Mutating a minibinder against a gammaproteobacterial cytochrome c

The target is a cytochrome c from Gammaproteobacteria, possibly a single domain of it. Its site is a mostly helical, hydrophobic surface with basic residues at the edges.

Target sequence: MKTSIVVPLLLLLFVFNLQADWREESEPSDQLENLVKLVPGTSHWMFEIGERYKNLYWAAKQGRWEFAQYQVEEIEKLIKVVQLARPKRAETAQEFIETGLPAISDGVESRNWDDFKPAFVKLNQACMTCHGKNDHAFITLPVEPLSASSPVLNLPE

Starting 64-residue minibinder: SDNYEEDDKELLKKVKKIIEEGKKNGEPAEAKAFIVASFSLMGIPADSDAGQHLSKLLDKYLSQ

The predicted pose of the binder on its target:
């Protein structure tokens, strides 16, 4: 009987299997949870929203209505990102989209400062309402921002 | 009242639901594309190391 070759071959297979076992990654469910934890908090997008809020005011004040429209669109996009990324904020984010954005969109589309300014006040109130509902009432926005963040809006005529 | 752990659990639940619906409806490629695009919007670009890891992980889930 020739059994000596079979035994060494089985030992080789066994050693190979032991080395593969210690290289396993974490379970797929744990990996997905870890990826979810990399998603930034609300303040990440609120920083950009704040800059666009100031640009919106000054773009409209300078009669740059296409640039004002661009700011409104980007604010809406970022609020929708907050709604997606932070489920606890999603209901109040939806209220902001439905009640806070239509007036400012109409104000920009009017291409008229006298229509825009009251709409911007309503936008400010919608921002403050959402902050208050989320226990962040200390984060306030000026009704009349002193400057824009975009250097294009701060150029002399 | 701000608890990122609770938000993380809710996001994970939504992602798993999209995966399950994609498999059930015979639309696994569409489910993957939607999740990858959503994570890119949420600050995890598809071409980043984490975004590529997400893509590979979704292939495992969607292939069963």
């Amino acid at each position: 009987m020739k059994t000596s070759i079979v035994v060494p071959l089985l030992l080789l297979l066994f050693v190979f299997n032991l080395q593969a076992d210690w290289r396993e990654e974490s379970e797929p469910s744990d990996q997905l949870e870890n990826l979810v934890k990399l998603v930034p908090g609300t303040s990440h997008w609120m920083f950009e929203i704040g800059e666009r809020y100031k640009n919106l005011y000054w773009a409209a004040k300078q009669g740059r209505w296409e640039f004002a429209q661009y700011q409104v669109e980007e604010i809406e996009k970022l609020i929708k990102v907050v709604q997606l990324a932070r489920p606890k904020r999603a209901e109040t984010a939806q209220e902001f989209i439905e009640t806070g954005l239509p007036a400012i969109s109409d104000g920009v589309e009017s291409r008229n400062w006298d229509d825009f300014k009251p709409a911007f006040v309503k936008l400010n109130q919608a921002c403050m309402t959402c902050h208050g509902k989320n226990d962040h009432a200390f984060i306030t926005l000026p009704v009349e921002p002193l400057s824009a963040s975009s250097p294009v809006l701060n150029l002399p005529e | 009242s701000d608890n990122y752990e609770e938000d993380d659990k809710e996001l994970l639940k939504k992602v798993k639901k999209i995966i399950e619906e994609g498999k059930k409806n015979g639309e696994p490629a569409e489910a993957k594309a939607f999740i990858v695009a959503s994570f890119s919007l949420m600050g995890i670009p598809a071409d980043s190391d984490a975004g590529q890891h997400l893509s590979k992980l979704l292939d495992k889930y969607l292939s069963q």

Target residues P28, L32, L35, V36, L38 and V39 form the middle of the site, flanked by R23 and by the stretch from L84 to R89. The binder meets them with three helices and its loops. All structures and outcomes here are computed, and none comes from a lab measurement. Each step mutates the incumbent, meaning the best binder so far.

1. In terms of predicted binding, D7L+K14I is a large setback from the starting design. Binder D7 has a salt bridge to target R86 and a hydrogen bond to the K88 backbone, while binder K14 only grazes target P87. The mutant cannot be placed reliably. Losing an acid beside a basic patch is a plausible cause, though K14I may contribute.

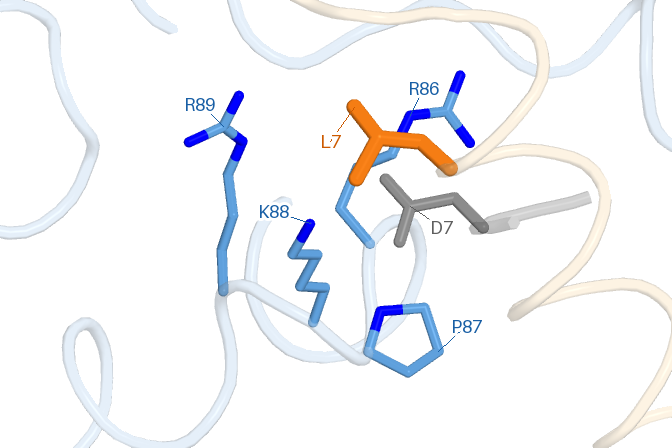
D7L near target R86, P87, K88 and R89, with the old side chain gray, the new one orange and target residues blue. Throughout, dashed lines are the polar contacts of just the one model drawn; the text goes by what most predictions agree on, which may be fewer bonds.

2. If E6V+D8L is made, the binder is predicted to bind worse. L8 still lies against target V36 and K37 but lacks the aspartate's salt bridge to R86, and V6 gives up a faint touch on target K88. This charged edge may prefer polar neighbors, but neither mutation is isolated.

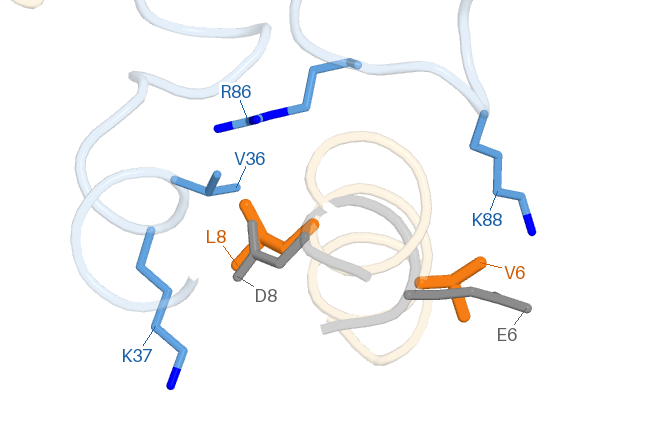
E6V+D8L with target V36, K37, R86 and K88.

3. With Y4S+D7E, binding rises, per the model, and this becomes the incumbent. S4 drops the tyrosine's contacts with target G41 and R86. E7 stays against target R86 and forms its salt bridge with R89, while binder L12 picks up target V36. Glutamate's longer reach may help, but the gain belongs to the pair.

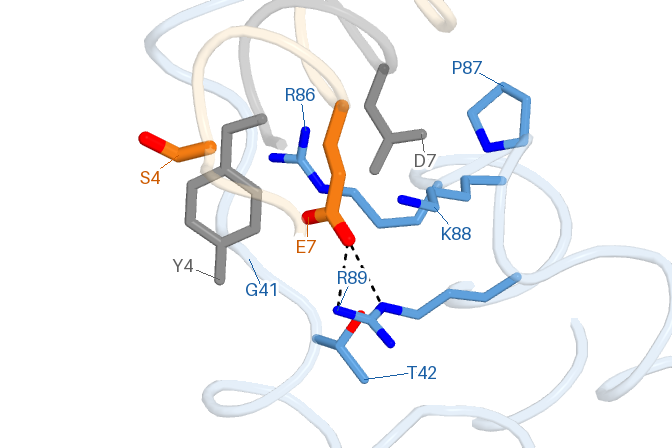
Y4S+D7E with target G41, T42 and R86 through R89.

4. Against the target, the S1K+E7W form is predicted to perform far worse than the incumbent. Binder S1 has no stable contact to lose, whereas E7 pairs with target R89. No dependable pose emerges, so it is only an inference that a bulky, uncharged ring suits the basic patch poorly.

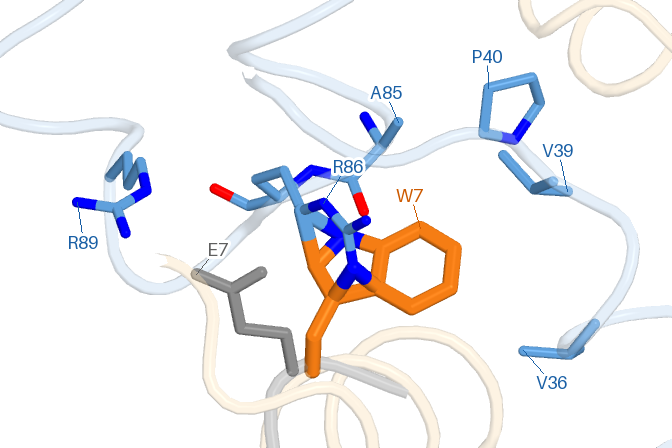
E7W with target V36, V39, P40, A85, R86 and R89.

5. Predicted consequence of D2E+I44W: greatly weakened binding. Neither acid at binder position 2 holds the target. W44 keeps the isoleucine's contact with target L38 and adds L35, but binder F39 loses target V36, and binder H53 now reaches the backbone of target R23. The large ring may be shifting how the binder sits.

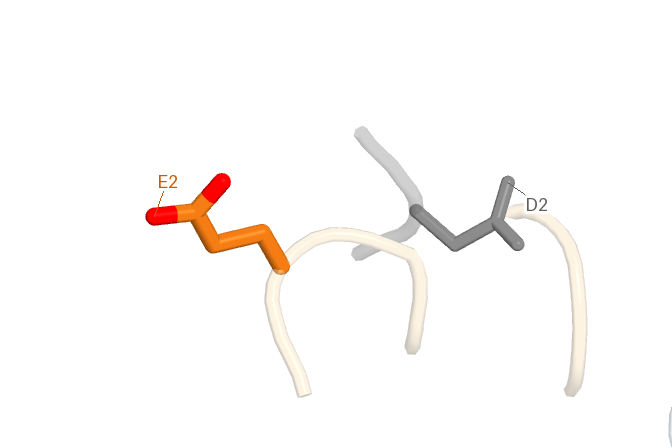
D2E, with the old binder laid onto the new pose and no target residue near enough to draw.

6. For predicted binding, A50N is an improvement over the incumbent, and it is carried forward. Alanine hardly reaches target L35 and L38, whereas asparagine rests on both and hydrogen bonds to target R23. This single mutation earns the credit, probably because it fills spare room while offering the arginine a polar partner.

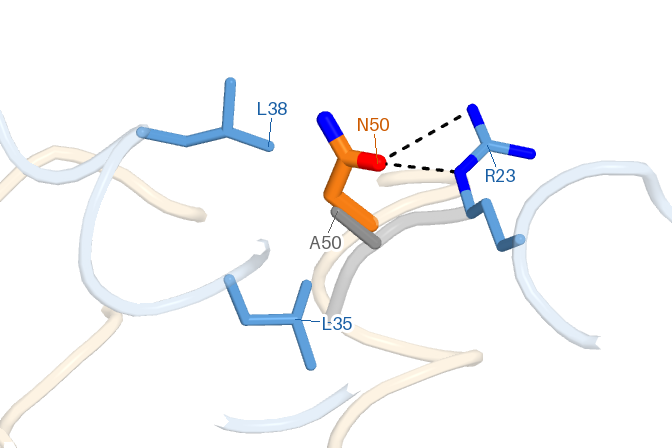
A50N with target R23, L35 and L38.

7. If E7D is made, the binder is expected to bind about equally well, so E7 stays. In the incumbent, E7 forms salt bridges with target R86 and R89. The shorter D7 keeps only the first, and binder D8 loses its own bridge to R86. The exact pattern of charge pairs seems negotiable.

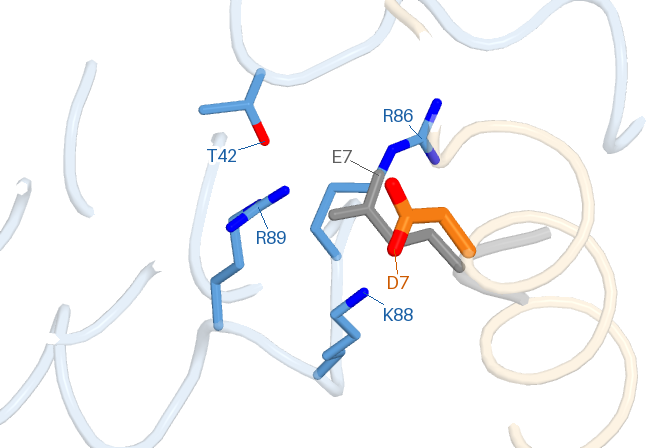
E7D with target T42, R86, K88 and R89.

8. With E7Q+L11V, modelled binding drops. Q7 hydrogen bonds to the backbone of target K88 but cannot form salt bridges, and V11 keeps target V36, A85 and P87 while losing V39. Binder D2 takes up bridges to target R86 and R89, apparently without making up the difference. Lost charge or shorter hydrophobic reach could each be responsible.

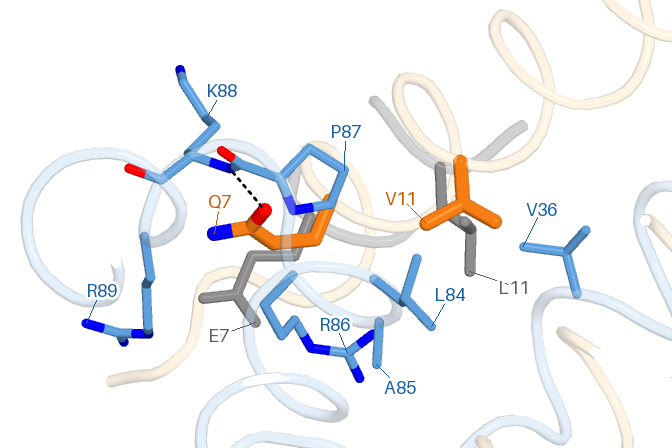
E7Q+L11V with target V36 and L84 through R89.

9. The K14Y+Y61M form performs worse than the incumbent in the prediction. Y14 settles against target P87, which lysine only brushes. M61 still covers target P28 and L32 but loses the tyrosine's hydrogen bonds to the P28 and S29 backbone. Binder E7 and I44 also slip off target K88 and V39, respectively, so no single cause stands out.

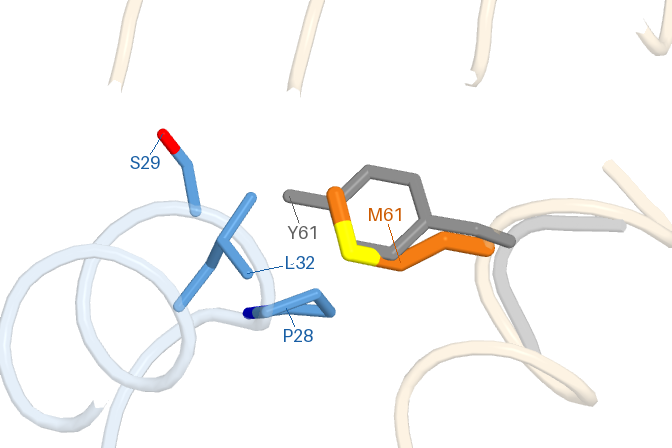
Y61M with target P28, S29 and L32.

10. Computed consequence of F39M+Y61T: roughly preserved binding, leaving the incumbent in place. Binder M39 keeps the phenylalanine's contacts with target L35 and V39 but not V36, and T61 holds none of the tyrosine's partners. The contacts do not explain why this costs so little, but Y61 is evidently dispensable in this pairing.

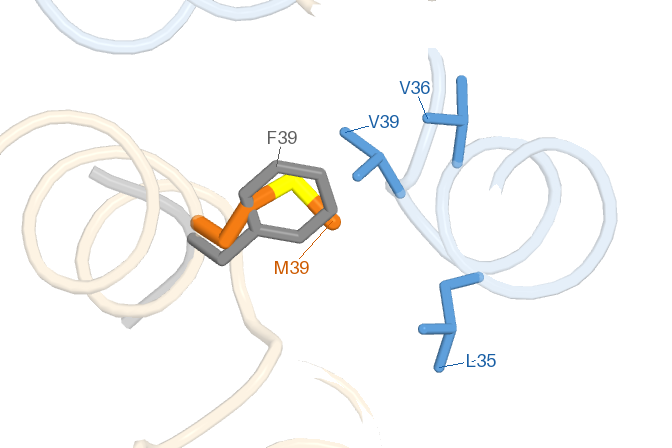
F39M with target L35, V36 and V39.

11. In terms of modelled binding, L11I+S38I falls far behind the incumbent. Binder L11 spans target V36, V39, A85 and P87, while isoleucine reaches only V36. Binder I38 also loses the serine's contact with target L84. Branching next to the backbone may fit position 11 badly, although S38I could share the blame.

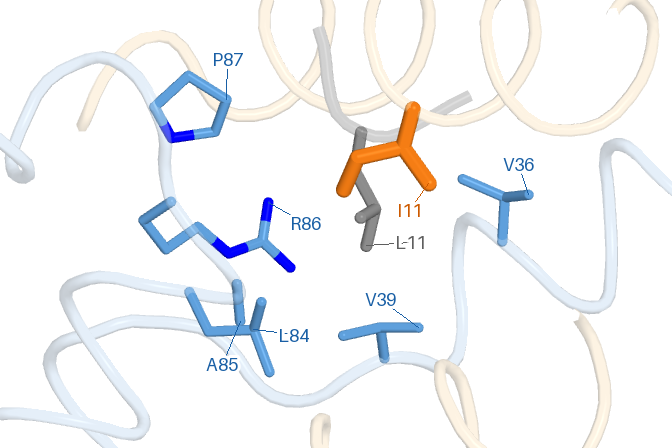
L11I with target V36, V39 and L84 through P87.

12. If L12V+N50A is made, the binder is expected to bind worse. V12 touches target L32, E33 and V36 just as leucine does. A50 gives up the hydrogen bond to target R23 and most of the contact with L35 and L38. Since this undoes step 6, N50A is the likelier cause.

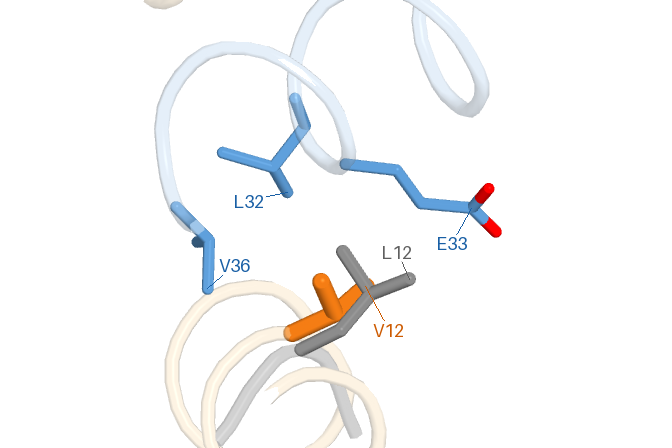
L12V with target L32, E33 and V36.

13. With V36M+N50A, binding drops, per the model. Binder position 36 makes no lasting target contact as either valine or methionine, while A50 again loses target R23 and loosens on L35 and L38. A repeat loss alongside a different mutation strengthens the case for N50.

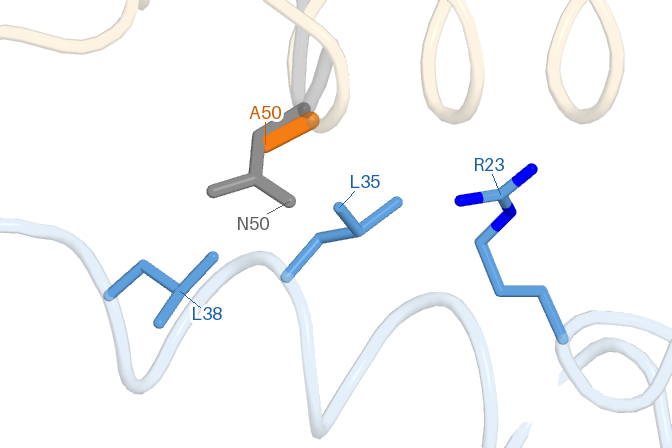
N50A with target R23, L35 and L38.

14. The V15L+I44T form is predicted to perform on a par with the incumbent and is not kept. L15 meets target L32 as valine does. Binder T44 lets go of target L38 and V39, suggesting that the isoleucine's contacts there matter little, unless L15 compensates.

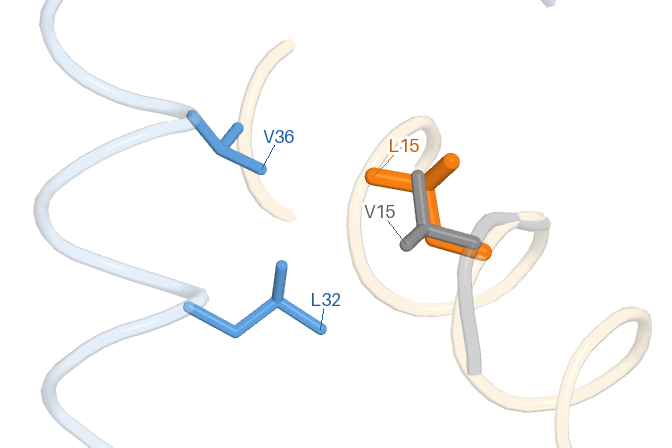
V15L with target L32 and V36.

15. Predicted consequence of L11A+D49N: much weaker binding. A11 only skims target V36, A85 and P87 and loses V39, while binder position 49 stays at the fringe of target R23 either way. New hydrogen bonds from binder N3 do not rescue the design. A hydrophobic gap is the likely problem, consistent with the losses in steps 8 and 11.

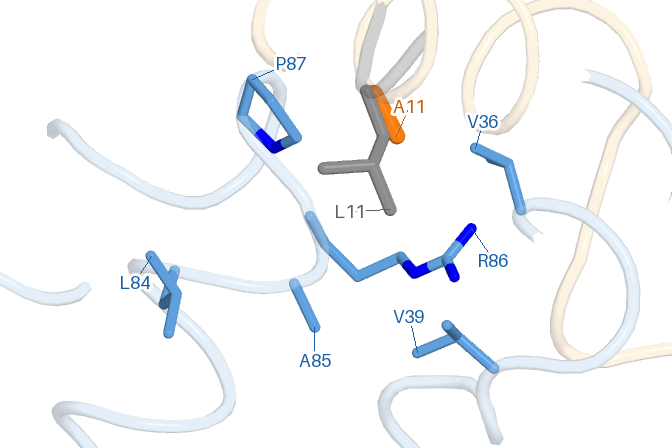
L11A with target V36, V39 and L84 through P87.

16. For computed binding, N50D+L57F is neither a gain nor a loss, so the incumbent stands. D50 turns the hydrogen bond with target R23 into a salt bridge, keeping L38 but losing L35. F57 covers target P28, Q31 and L32 as leucine does, while binder Y61 loses its hydrogen bonds to the target backbone. These effects may cancel.

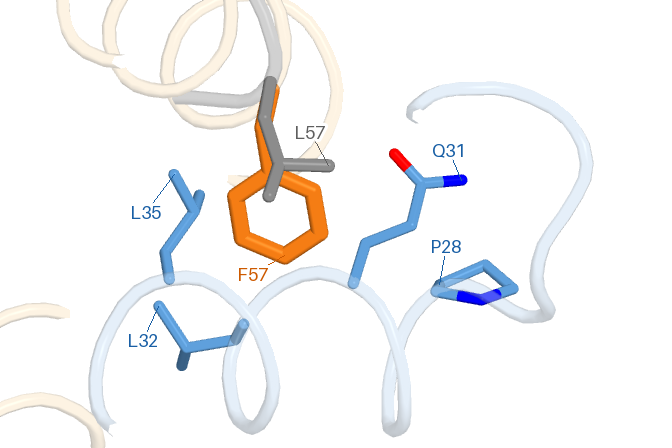
L57F with target P28, Q31, L32 and L35.

17. If E7D+D8N is made, the binder is predicted to bind better, and it becomes the incumbent. D7 bridges to target R86 and K88, and N8 stays against target K37 without the old R86 bridge. Binder D2 gains hydrogen bonds to the backbone of target T42 and S43, though binder L11 loses target A85 and P87. E7D alone is neutral in step 7, so D8N makes the difference here, perhaps by easing crowding among acids near target R86.

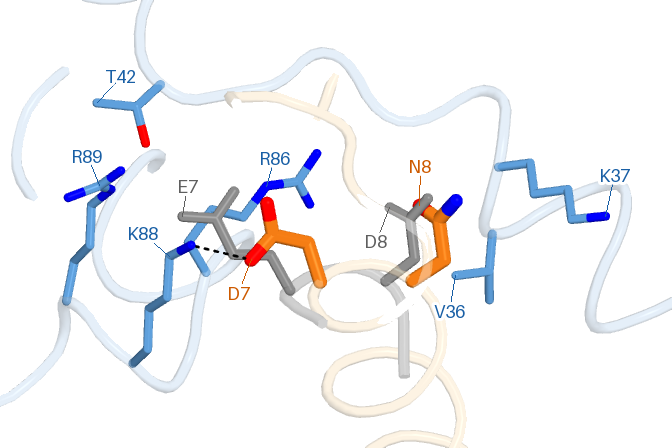
E7D+D8N with target V36, K37, T42, R86, K88 and R89.

18. With K14G+Y61Q, modelled binding drops. Q61 loses the hydrogen bonds to target P28 and S29 and the contact with L32. G14 gives up only glancing contacts, but binder D7 loses its bridge to target R86. Since step 10 tolerates replacing Y61, glycine loosening the first helix is also a candidate explanation.

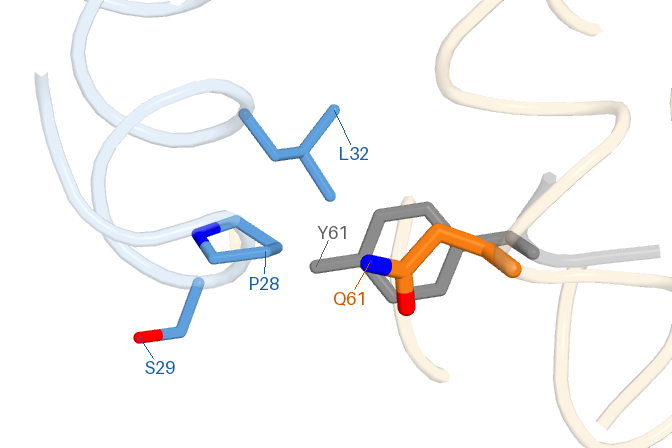
Y61Q with target P28, S29 and L32.

19. The E10A form is expected to perform about as well as the incumbent, which stays. Alanine rests on target P87 just as glutamate does, and binder D7 adds packing against target K88. The charge at binder position 10 appears to contribute little.

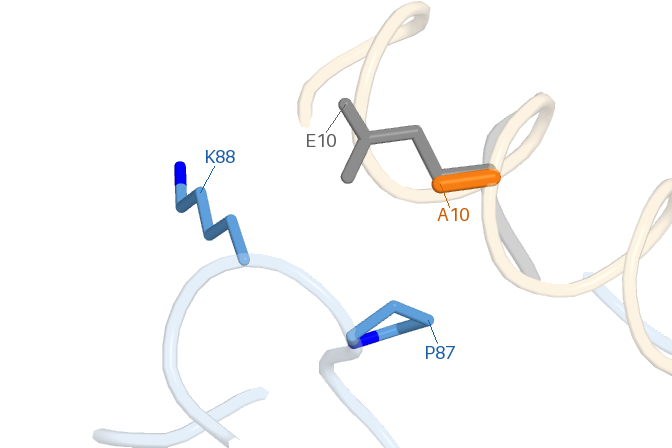
E10A with target P87 and K88.

The best design overall comes from step 17. It carries Y4S+D8N+A50N relative to the start, with position 7 back at aspartate. It is predicted to bind far better than the start, and its interface is modelled with confidence.

Final sequence: SDNSEEDNKELLKKVKKIIEEGKKNGEPAEAKAFIVASFSLMGIPADSDNGQHLSKLLDKYLSQ

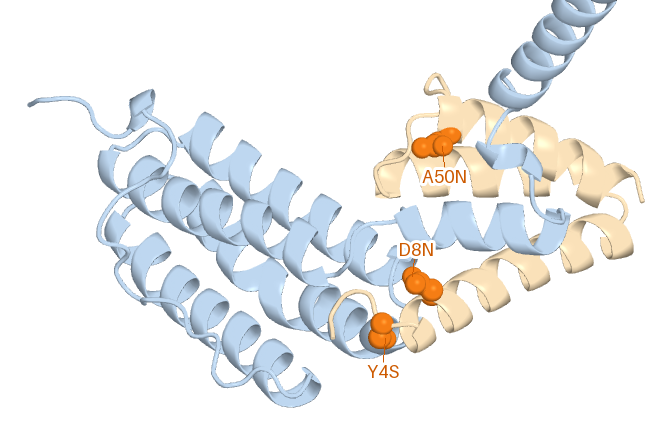
The final complex, with the target pale blue, the binder pale orange and side chains that differ from the start as orange spheres.

For this target, the predictions favor a hydrophobic center with polar edges. Binder L11, L12, V15, F39, M42, L54 and L57 cover the target's nonpolar strip from P28 to V39. Leucine at position 11 looks especially important, since every variant replacing it fares worse, albeit always with a second mutation. M42 and L54 are supported by their contacts alone.

At the edges, the predictions favor an acid, either D or E, at binder position 7 facing target R86, K88 and R89, with a neutral asparagine at position 8 alongside D7. Binder position 50 wants a small polar side chain that reaches target R23, with asparagine the best supported. Binder position 10 accepts alanine, and positions 15, 39 and 57 tolerate the hydrophobic swaps tried in their pairings, while the evidence on Y61 is mixed.

The changes to avoid, judging mostly from paired mutations, are uncharged residues at binder position 7, leucine at 8, smaller or beta-branched residues at 11, tryptophan at 44 and alanine at 50. Replacing binder K14 also deserves caution, as every pair that does so is predicted to bind worse.